# A nanobody against HupH, mutation by mutation

A threonine on an exposed strand of the target offers a binder hydrogen bonds through its backbone as well as its hydroxyl. The target is a bacterial HupH hydrogenase expression protein C-terminal domain-containing protein, and the binder is a 118-residue nanobody. All structures and outcomes here come from computation, not from measurement.

Target sequence: MTREIIPILPEAPVETARSGNALPLLREIAEHLHHLLETGEASTIDLSALPLTPGDLEWLRAELGGGEVSVTLHADGASTLDETAFPGVWWIIHRNAQGAVTTQFIEVAFVPELVKSPRADVAAARAALVLRMADL

Starting nanobody: EVQLVESGGGLVQPGRSLTLSCAASGFSFRFHTTGWYRQAPGKQRELVAAISSTGANYADSVKGRFTISRDNAKNSIYLQMNSLRPEDTALYYCAAPTAGRGGLGYYWGQGTQVTVSS

Predicted structure:
Amino acid sequence: MTREIIPILPEAPVETARSGNALPLLREIAEHLHHLLETGEASTIDLSALPLTPGDLEWLRAELGGGEVSVTLHADGASTLDETAFPGVWWIIHRNAQGAVTTQFIEVAFVPELVKSPRADVAAARAALVLRMADL
Amino acid sequence: EVQLVESGGGLVQPGRSLTLSCAASGFSFRFHTTGWYRQAPGKQRELVAAISSTGANYADSVKGRFTISRDNAKNSIYLQMNSLRPEDTALYYCAAPTAGRGGLGYYWGQGTQVTVSS
């Protein structure tokens, strides 16, 4: 065998392969909606901690669909919270300062907790506003 | 307020076992995907094991040696670490997917040190 080694191998596409691990999440989400209605308590599914392929995530996002509400939080990177077609089910994506996705969650809640201003921040804001008015 | 308290770390010889525990307050493990992460000096924090209502997931480097479990009545998660190796040396954290604006989607405990040395 006297052929030269082929210098470049094509990379396989990392598309649509599905493992079937996303289908049980629909049942889990339904159970979490029931828990929310019974107790008012939110729940989360950490999509970044589960053995999900990119195809599993695409399938799950397509099955959940889109809703009426979208929220963006600006910190070092942007976080997006999108209501799915199922009210109370929210798709959350956190990104770093370079715009790369770091983590993804499903939150089951009436309103995602990240949207709420923390009580301590509200208290500080009231004090700061009062102080500012004193300088006017 | 979410509080996570890790315990069970220590200094052990290679091949030995440890059990880590994490107790939570202000947060219920039952309805969240939760897990253990570790960070060795100069390295990024990495997922070790996660548990949900549908099962557990493990990093390749610990499969077959580590087992995550959850006790919903005690609101605690555990990491059984068997056949410990020097490369398992790290600060181990439990993590809660938080509802608050801290931690980029996670609350973290203070961590418990695991040191495996001969």

Numbering runs sequentially along each chain and follows no antibody scheme. That threonine is target T44, and the binder's CDR1 loop lies along its strand. CDR2 faces a target helix carrying P24, L25 and E28 and a loop running from A49 to P51, while CDR3 reaches across target F105 toward L114. Each candidate is made from, and compared with, the best so far, called the working design.

## 1. Candidate A56→T

A56→T is predicted to be favorable for binding and enters the working design. Neither alanine nor threonine at this CDR2 position keeps a lasting contact with the target, so the contacts do not explain the gain.

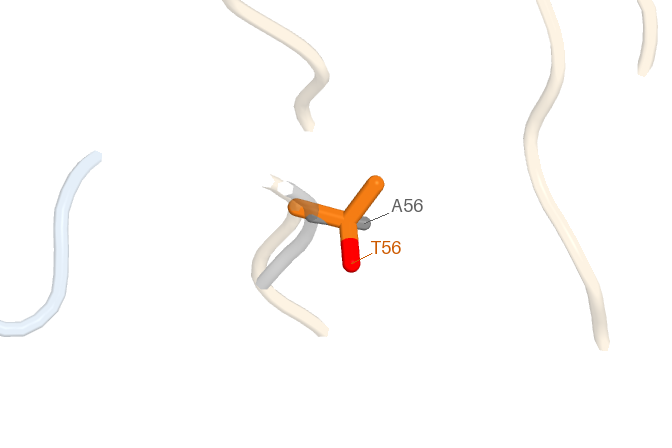
A56→T has no target residue near enough to draw; close-ups show the old side chain in gray, the new in orange and target residues in blue. Only one of the repeated predictions is pictured each time, with dashes for its possible hydrogen bonds; some don't hold up in repeat predictions, and the text doesn't count them.

## 2. Candidate F31→L + P97→S

Predicted affinity for the F31→L + P97→S variant goes up, and both mutations are kept. In CDR1, leucine retains the contact with target H35 and the backbone bond to T44, trading target H32 for E41 and S43. In CDR3, serine still rests against target F105 and now hydrogen-bonds to T44, having the hydroxyl and backbone NH that proline lacks. Elsewhere, binder T54 and A99 gain contacts while T33 loses some. Neither mutation can be credited alone.

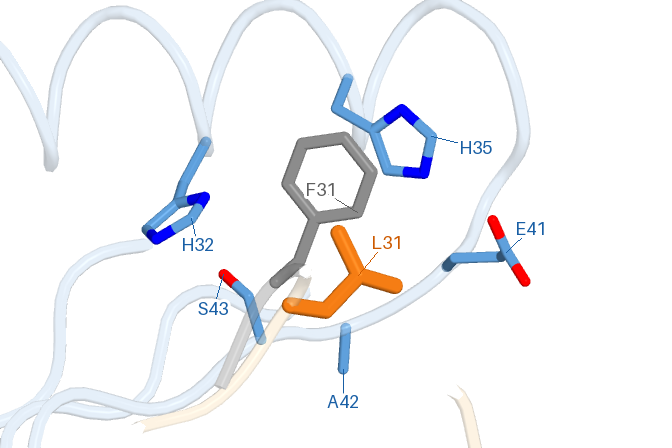
F31→L beside target H32, H35, E41 and S43.

## 3. Candidate S97→Y

Carrying S97→Y, the binder is expected to attach far less firmly, so serine stays. Tyrosine reaches target H94 with a new hydrogen bond but gives up the side-chain bond to T44, and binder Y106 stops leaning on target D46. The large ring probably disturbs its neighbors.

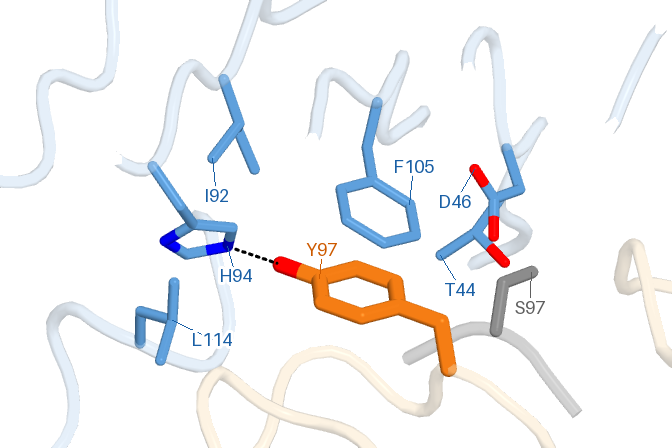
S97→Y among target T44, D46, H94 and F105.

## 4. Candidate T54→F + G105→L

The prediction for T54→F + G105→L places it far below the working design. Binder T54 lies against target P24 and L25 and hydrogen-bonds to E28, while G105 in CDR3 only grazes target H94 and F105. The variant has no reliable modelled arrangement, so the missing hydroxyl and the added bulk at either site all remain possible causes.

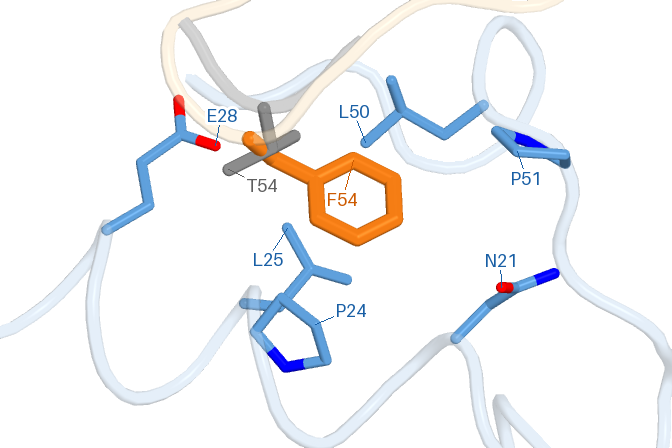
T54→F near target P24, L25 and E28.

## 5. Candidate N57→A + T98→S

Upon N57→A + T98→S, the complex is predicted to form much less readily. In CDR2, alanine still meets target P51 but loses asparagine's contact with L50 and its hydrogen bond to the A49 backbone. Binder position 98 makes only glancing contact either way. The visible losses are at 57, though this pair cannot separate the effects.

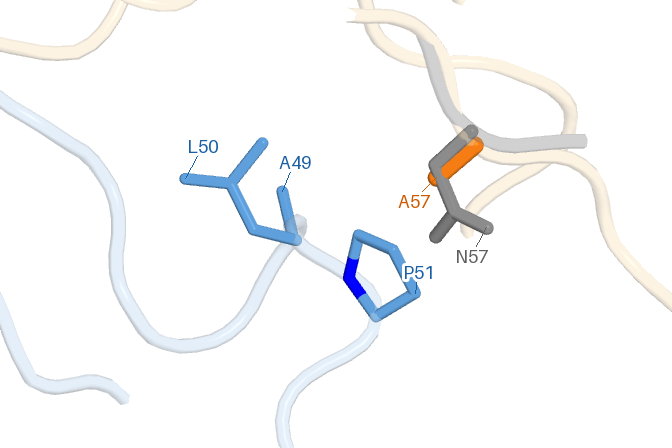
N57→A beside target A49, L50 and P51.

## 6. Candidate R101→Y

The model says R101→Y greatly weakens the interface. This CDR3 arginine hydrogen-bonds to the backbone of target L114, V115 and K116, whereas tyrosine merely sits against L114. Binder A99 also loses its backbone bond to L114. A long, flexible donor seems to suit this stretch of backbone better than a rigid ring.

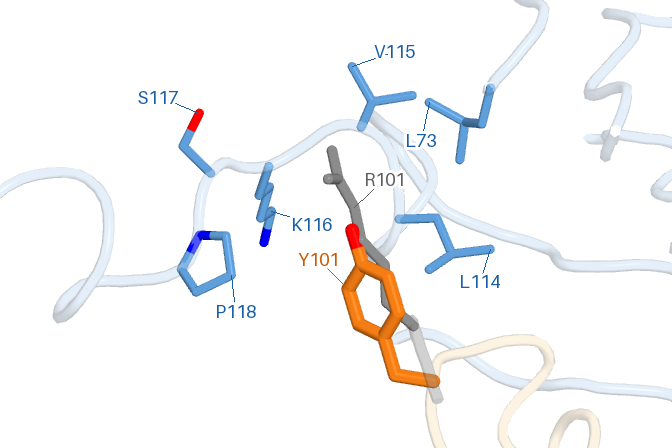
R101→Y with target L73 and the segment from L114 to P118.

## 7. Candidate H32→R

H32→R is computed to be unfavorable for binding. The binder's histidine, in CDR1, nestles against target S43 and T44 and hydrogen-bonds to the backbone and side chain of T44. Arginine hardly meets that threonine, perhaps because its polar groups lie too far out.

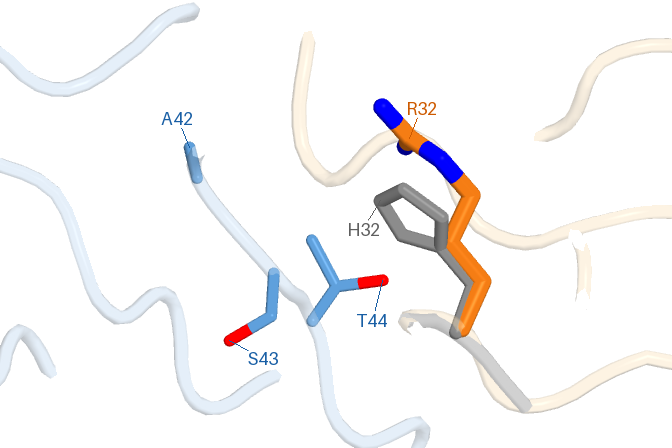
Binder H32→R beside target A42, S43 and T44.

## 8. Candidate T98→S

Predicted affinity for the T98→S variant goes down. Either residue only brushes target T44, so contacts offer no explanation, although threonine's methyl may help shape CDR3. The drop is smaller than in candidate 5, suggesting that N57→A carries a cost of its own.

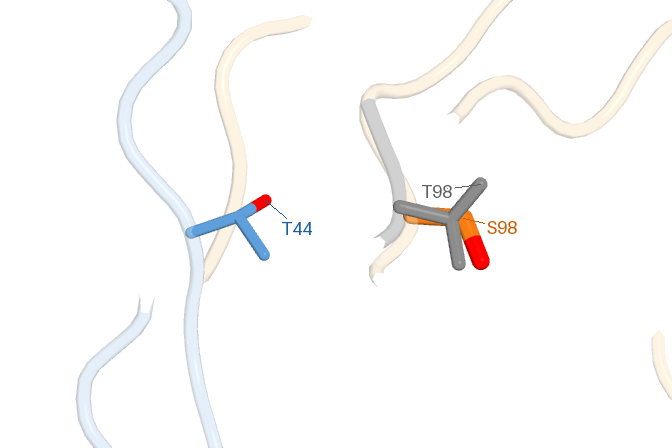
T98→S near target T44.

## 9. Candidate S97→Q

With S97→Q, the binder is predicted to hold the target far less firmly. No dependable complex emerges to compare with serine's bonds to target T44. Glutamine can hydrogen-bond too, so, as with tyrosine, size is the likelier problem.

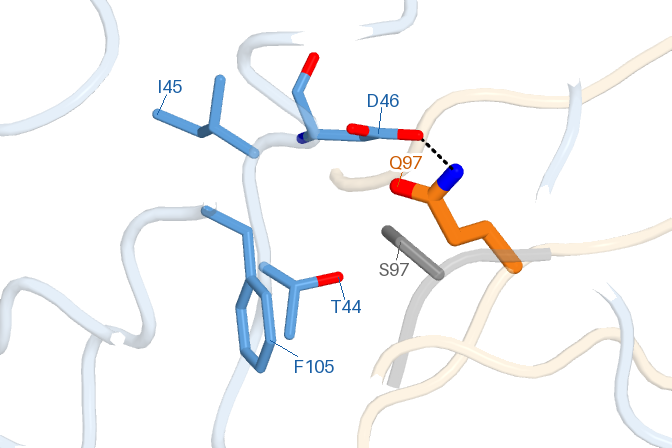
S97→Q with target T44, I45, D46 and F105.

## 10. Candidate G105→I

Modelling ranks G105→I below the working design. Glycine skims target H94 and F105, while isoleucine finds no steady partner. New contacts appear elsewhere, including a bond from binder G103 to target H94, but binder S97 loses its hold on T44 and F105. The branched side chain appears to rearrange CDR3.

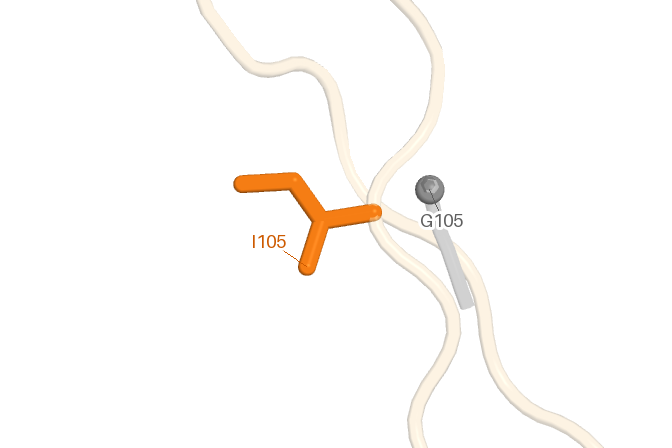
G105→I, with the old binder laid onto the new pose and no target residue near enough to draw.

## 11. Candidate R30→T + T56→L

After R30→T + T56→L, the complex is expected to form about as readily, and the pair is not kept. Binder position 30 loses a hydrogen bond to target H35, and position 56 stays at the fringe of target P51. Binder S97 also drops its backbone bond to T44. These losses seem either minor or offset.

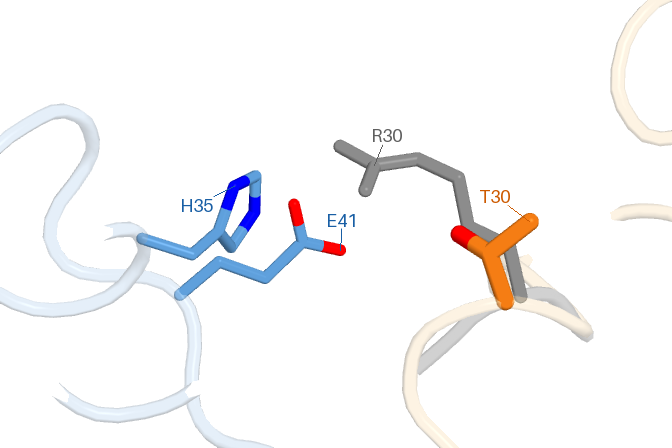
R30→T near target H35 and E41.

## 12. Candidate S52→L + G105→Y

In the model, S52→L + G105→Y severely weakens the interface. Both original residues are small and make only light contact, binder S52 with target E28 and L50, and G105 with H94 and F105. The variant cannot be placed with confidence, and bulk at either position could be responsible.

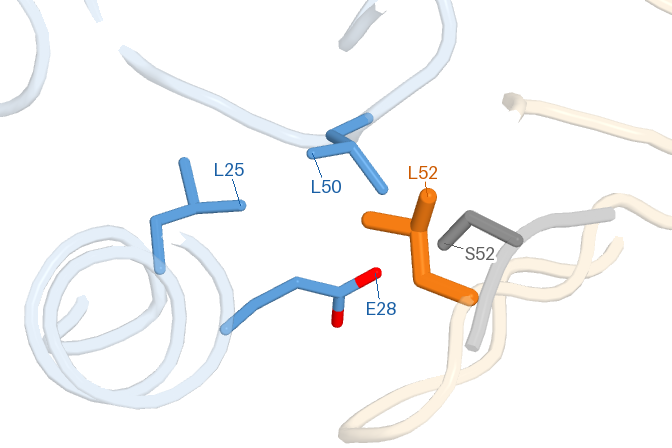
S52→L beside target L25, E28 and L50.

## 13. Candidate N57→I

N57→I is predicted to be highly unfavorable for binding. There is no trustworthy structure to inspect, but an isoleucine side chain cannot replace asparagine's hydrogen bond to the target A49 backbone. Together with the alanine variant, this suggests that the polar amide matters, even beside nonpolar L50 and P51.

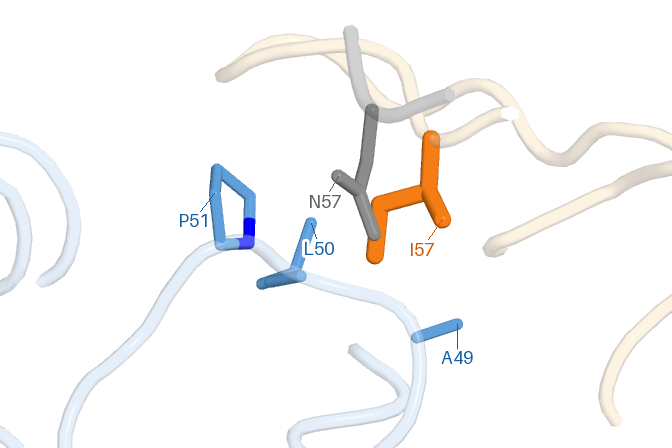
N57→I beside target A49, L50 and P51.

## 14. Candidate S53→K + S97→R

Predicted affinity for the S53→K + S97→R variant falls sharply. The serines hydrogen-bond to target E28 and T44 respectively, and their replacements yield no convincing complex. Lysine might seem a natural partner for E28, but it cannot be judged apart from arginine at 97, where other large residues fare badly.

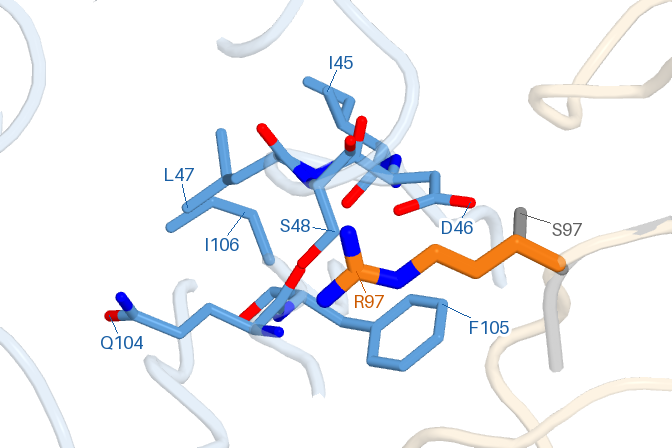
S97→R, with the variant laid onto the earlier design's pose, near target I45, D46 and F105.

## 15. Candidate T33→R + S52→F

Carrying T33→R + S52→F, the binder is expected to attach much less firmly. Binder T33 hydrogen-bonds to the backbone of target D46, and S52 lies close to E28 and L50. The variant's placement is uncertain, but either large side chain could plausibly hold the surfaces apart.

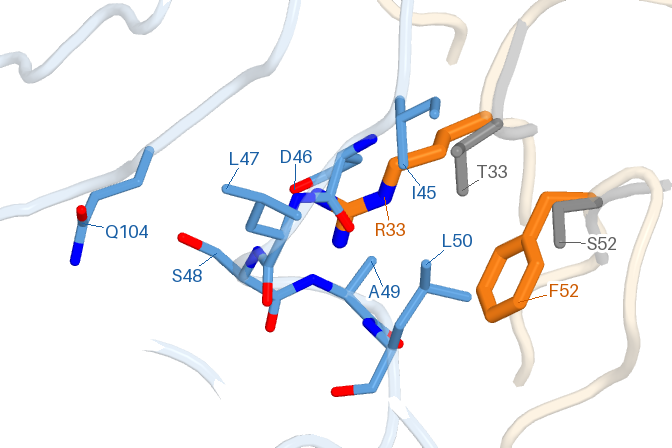
T33→R + S52→F, with the variant laid onto the earlier design's pose, near target I45 through L50.

## 16. Candidate G55→I

The prediction puts G55→I above the working design, and the mutation is kept. Glycine has no steady contact here, whereas isoleucine settles against target P24, L25, L50 and P51. Covering this nonpolar patch between helix and loop probably explains the gain. Nearby, binder S52 takes up a side-chain hydrogen bond to target E28 as S53 gives one up, and binder T33 and S52 close in on L50.

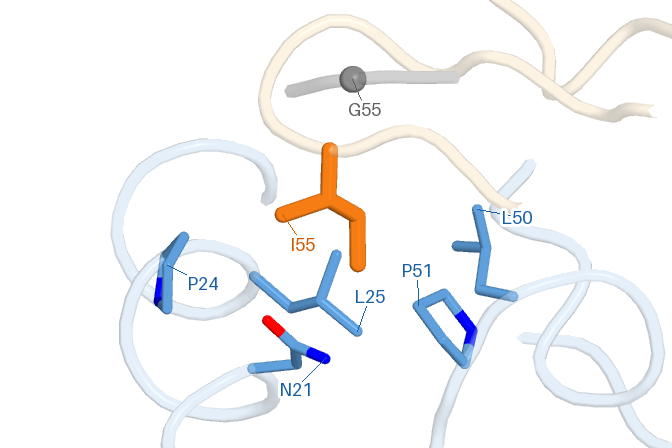
G55→I among target P24, L25, L50 and P51.

## 17. Candidate R30→G

Upon R30→G, the complex is predicted to form about as readily, and arginine stays. In the current working design, binder R30 only grazes target H32, as does glycine. This agrees with candidate 11 in suggesting that the side chain contributes little.

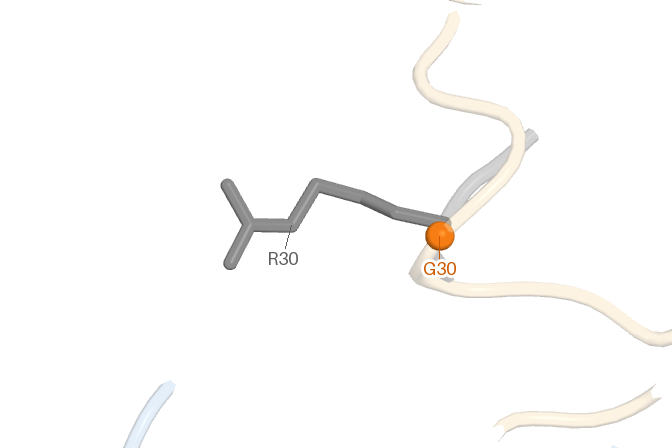
R30→G, with no target residue near enough to draw.

## 18. Candidate H32→K

The model says H32→K weakens the interface, so the binder keeps its histidine. Like arginine, lysine loses the hydrogen bonds to target T44 and the contact with S43. A compact polar ring apparently fits this strand better than a long, charged chain.

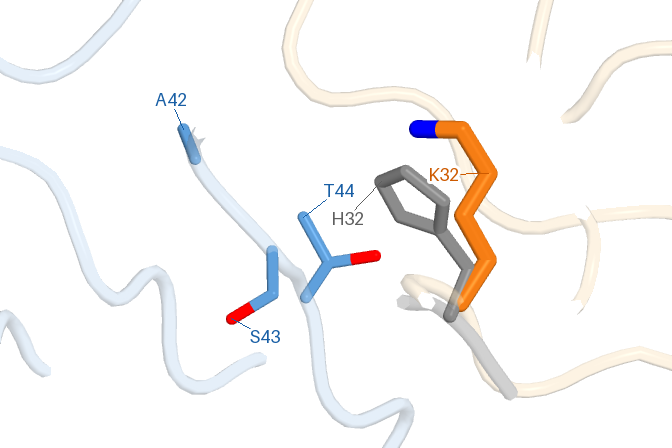
Binder H32→K beside target A42, S43 and T44.

## What the target wants from a binder

The best design is candidate 16, which carries F31→L + G55→I + A56→T + P97→S. It is predicted to bind far better than the start, with a confidently modelled interface.

Final sequence: EVQLVESGGGLVQPGRSLTLSCAASGFSFRLHTTGWYRQAPGKQRELVAAISSTITNYADSVKGRFTISRDNAKNSIYLQMNSLRPEDTALYYCAASTAGRGGLGYYWGQGTQVTVSS

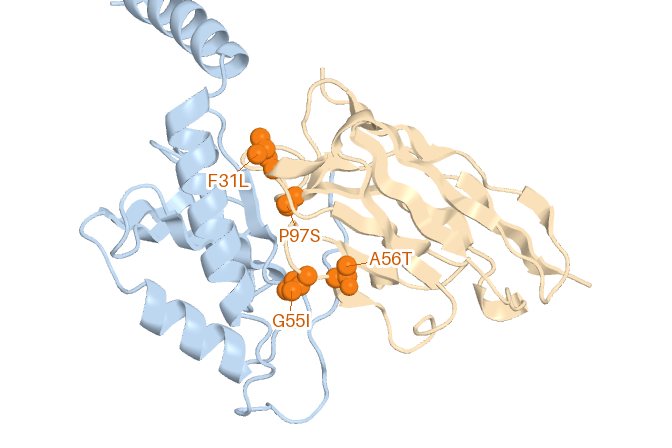
The whole final complex, with the target in pale blue, the binder in pale orange and side chains that differ from the start as orange spheres.

Around target T44, the predictions favor compact hydrogen-bonding partners: histidine at binder position 32 and serine at 97, the latter introduced together with leucine at 31. In CDR2, they favor a nonpolar isoleucine at 55 over the target's proline and leucine patch, asparagine at 57 for the A49 backbone, and small hydroxyl residues at 52 to 54 around E28, though these last are only varied in paired mutations. In CDR3, they favor arginine at 101 for the target backbone near L114. Binder Y106 also meets target D46, T103 and F105, but is never varied.

Threonine is preferred to alanine at binder position 56 and to serine at 98 for reasons the contacts do not reveal, while position 30 appears tolerant. The predictions argue against bulk at 97 or 105, long basic side chains at 32, and giving up the side-chain hydrogen bonds that 57 and 101 make to the target's backbone.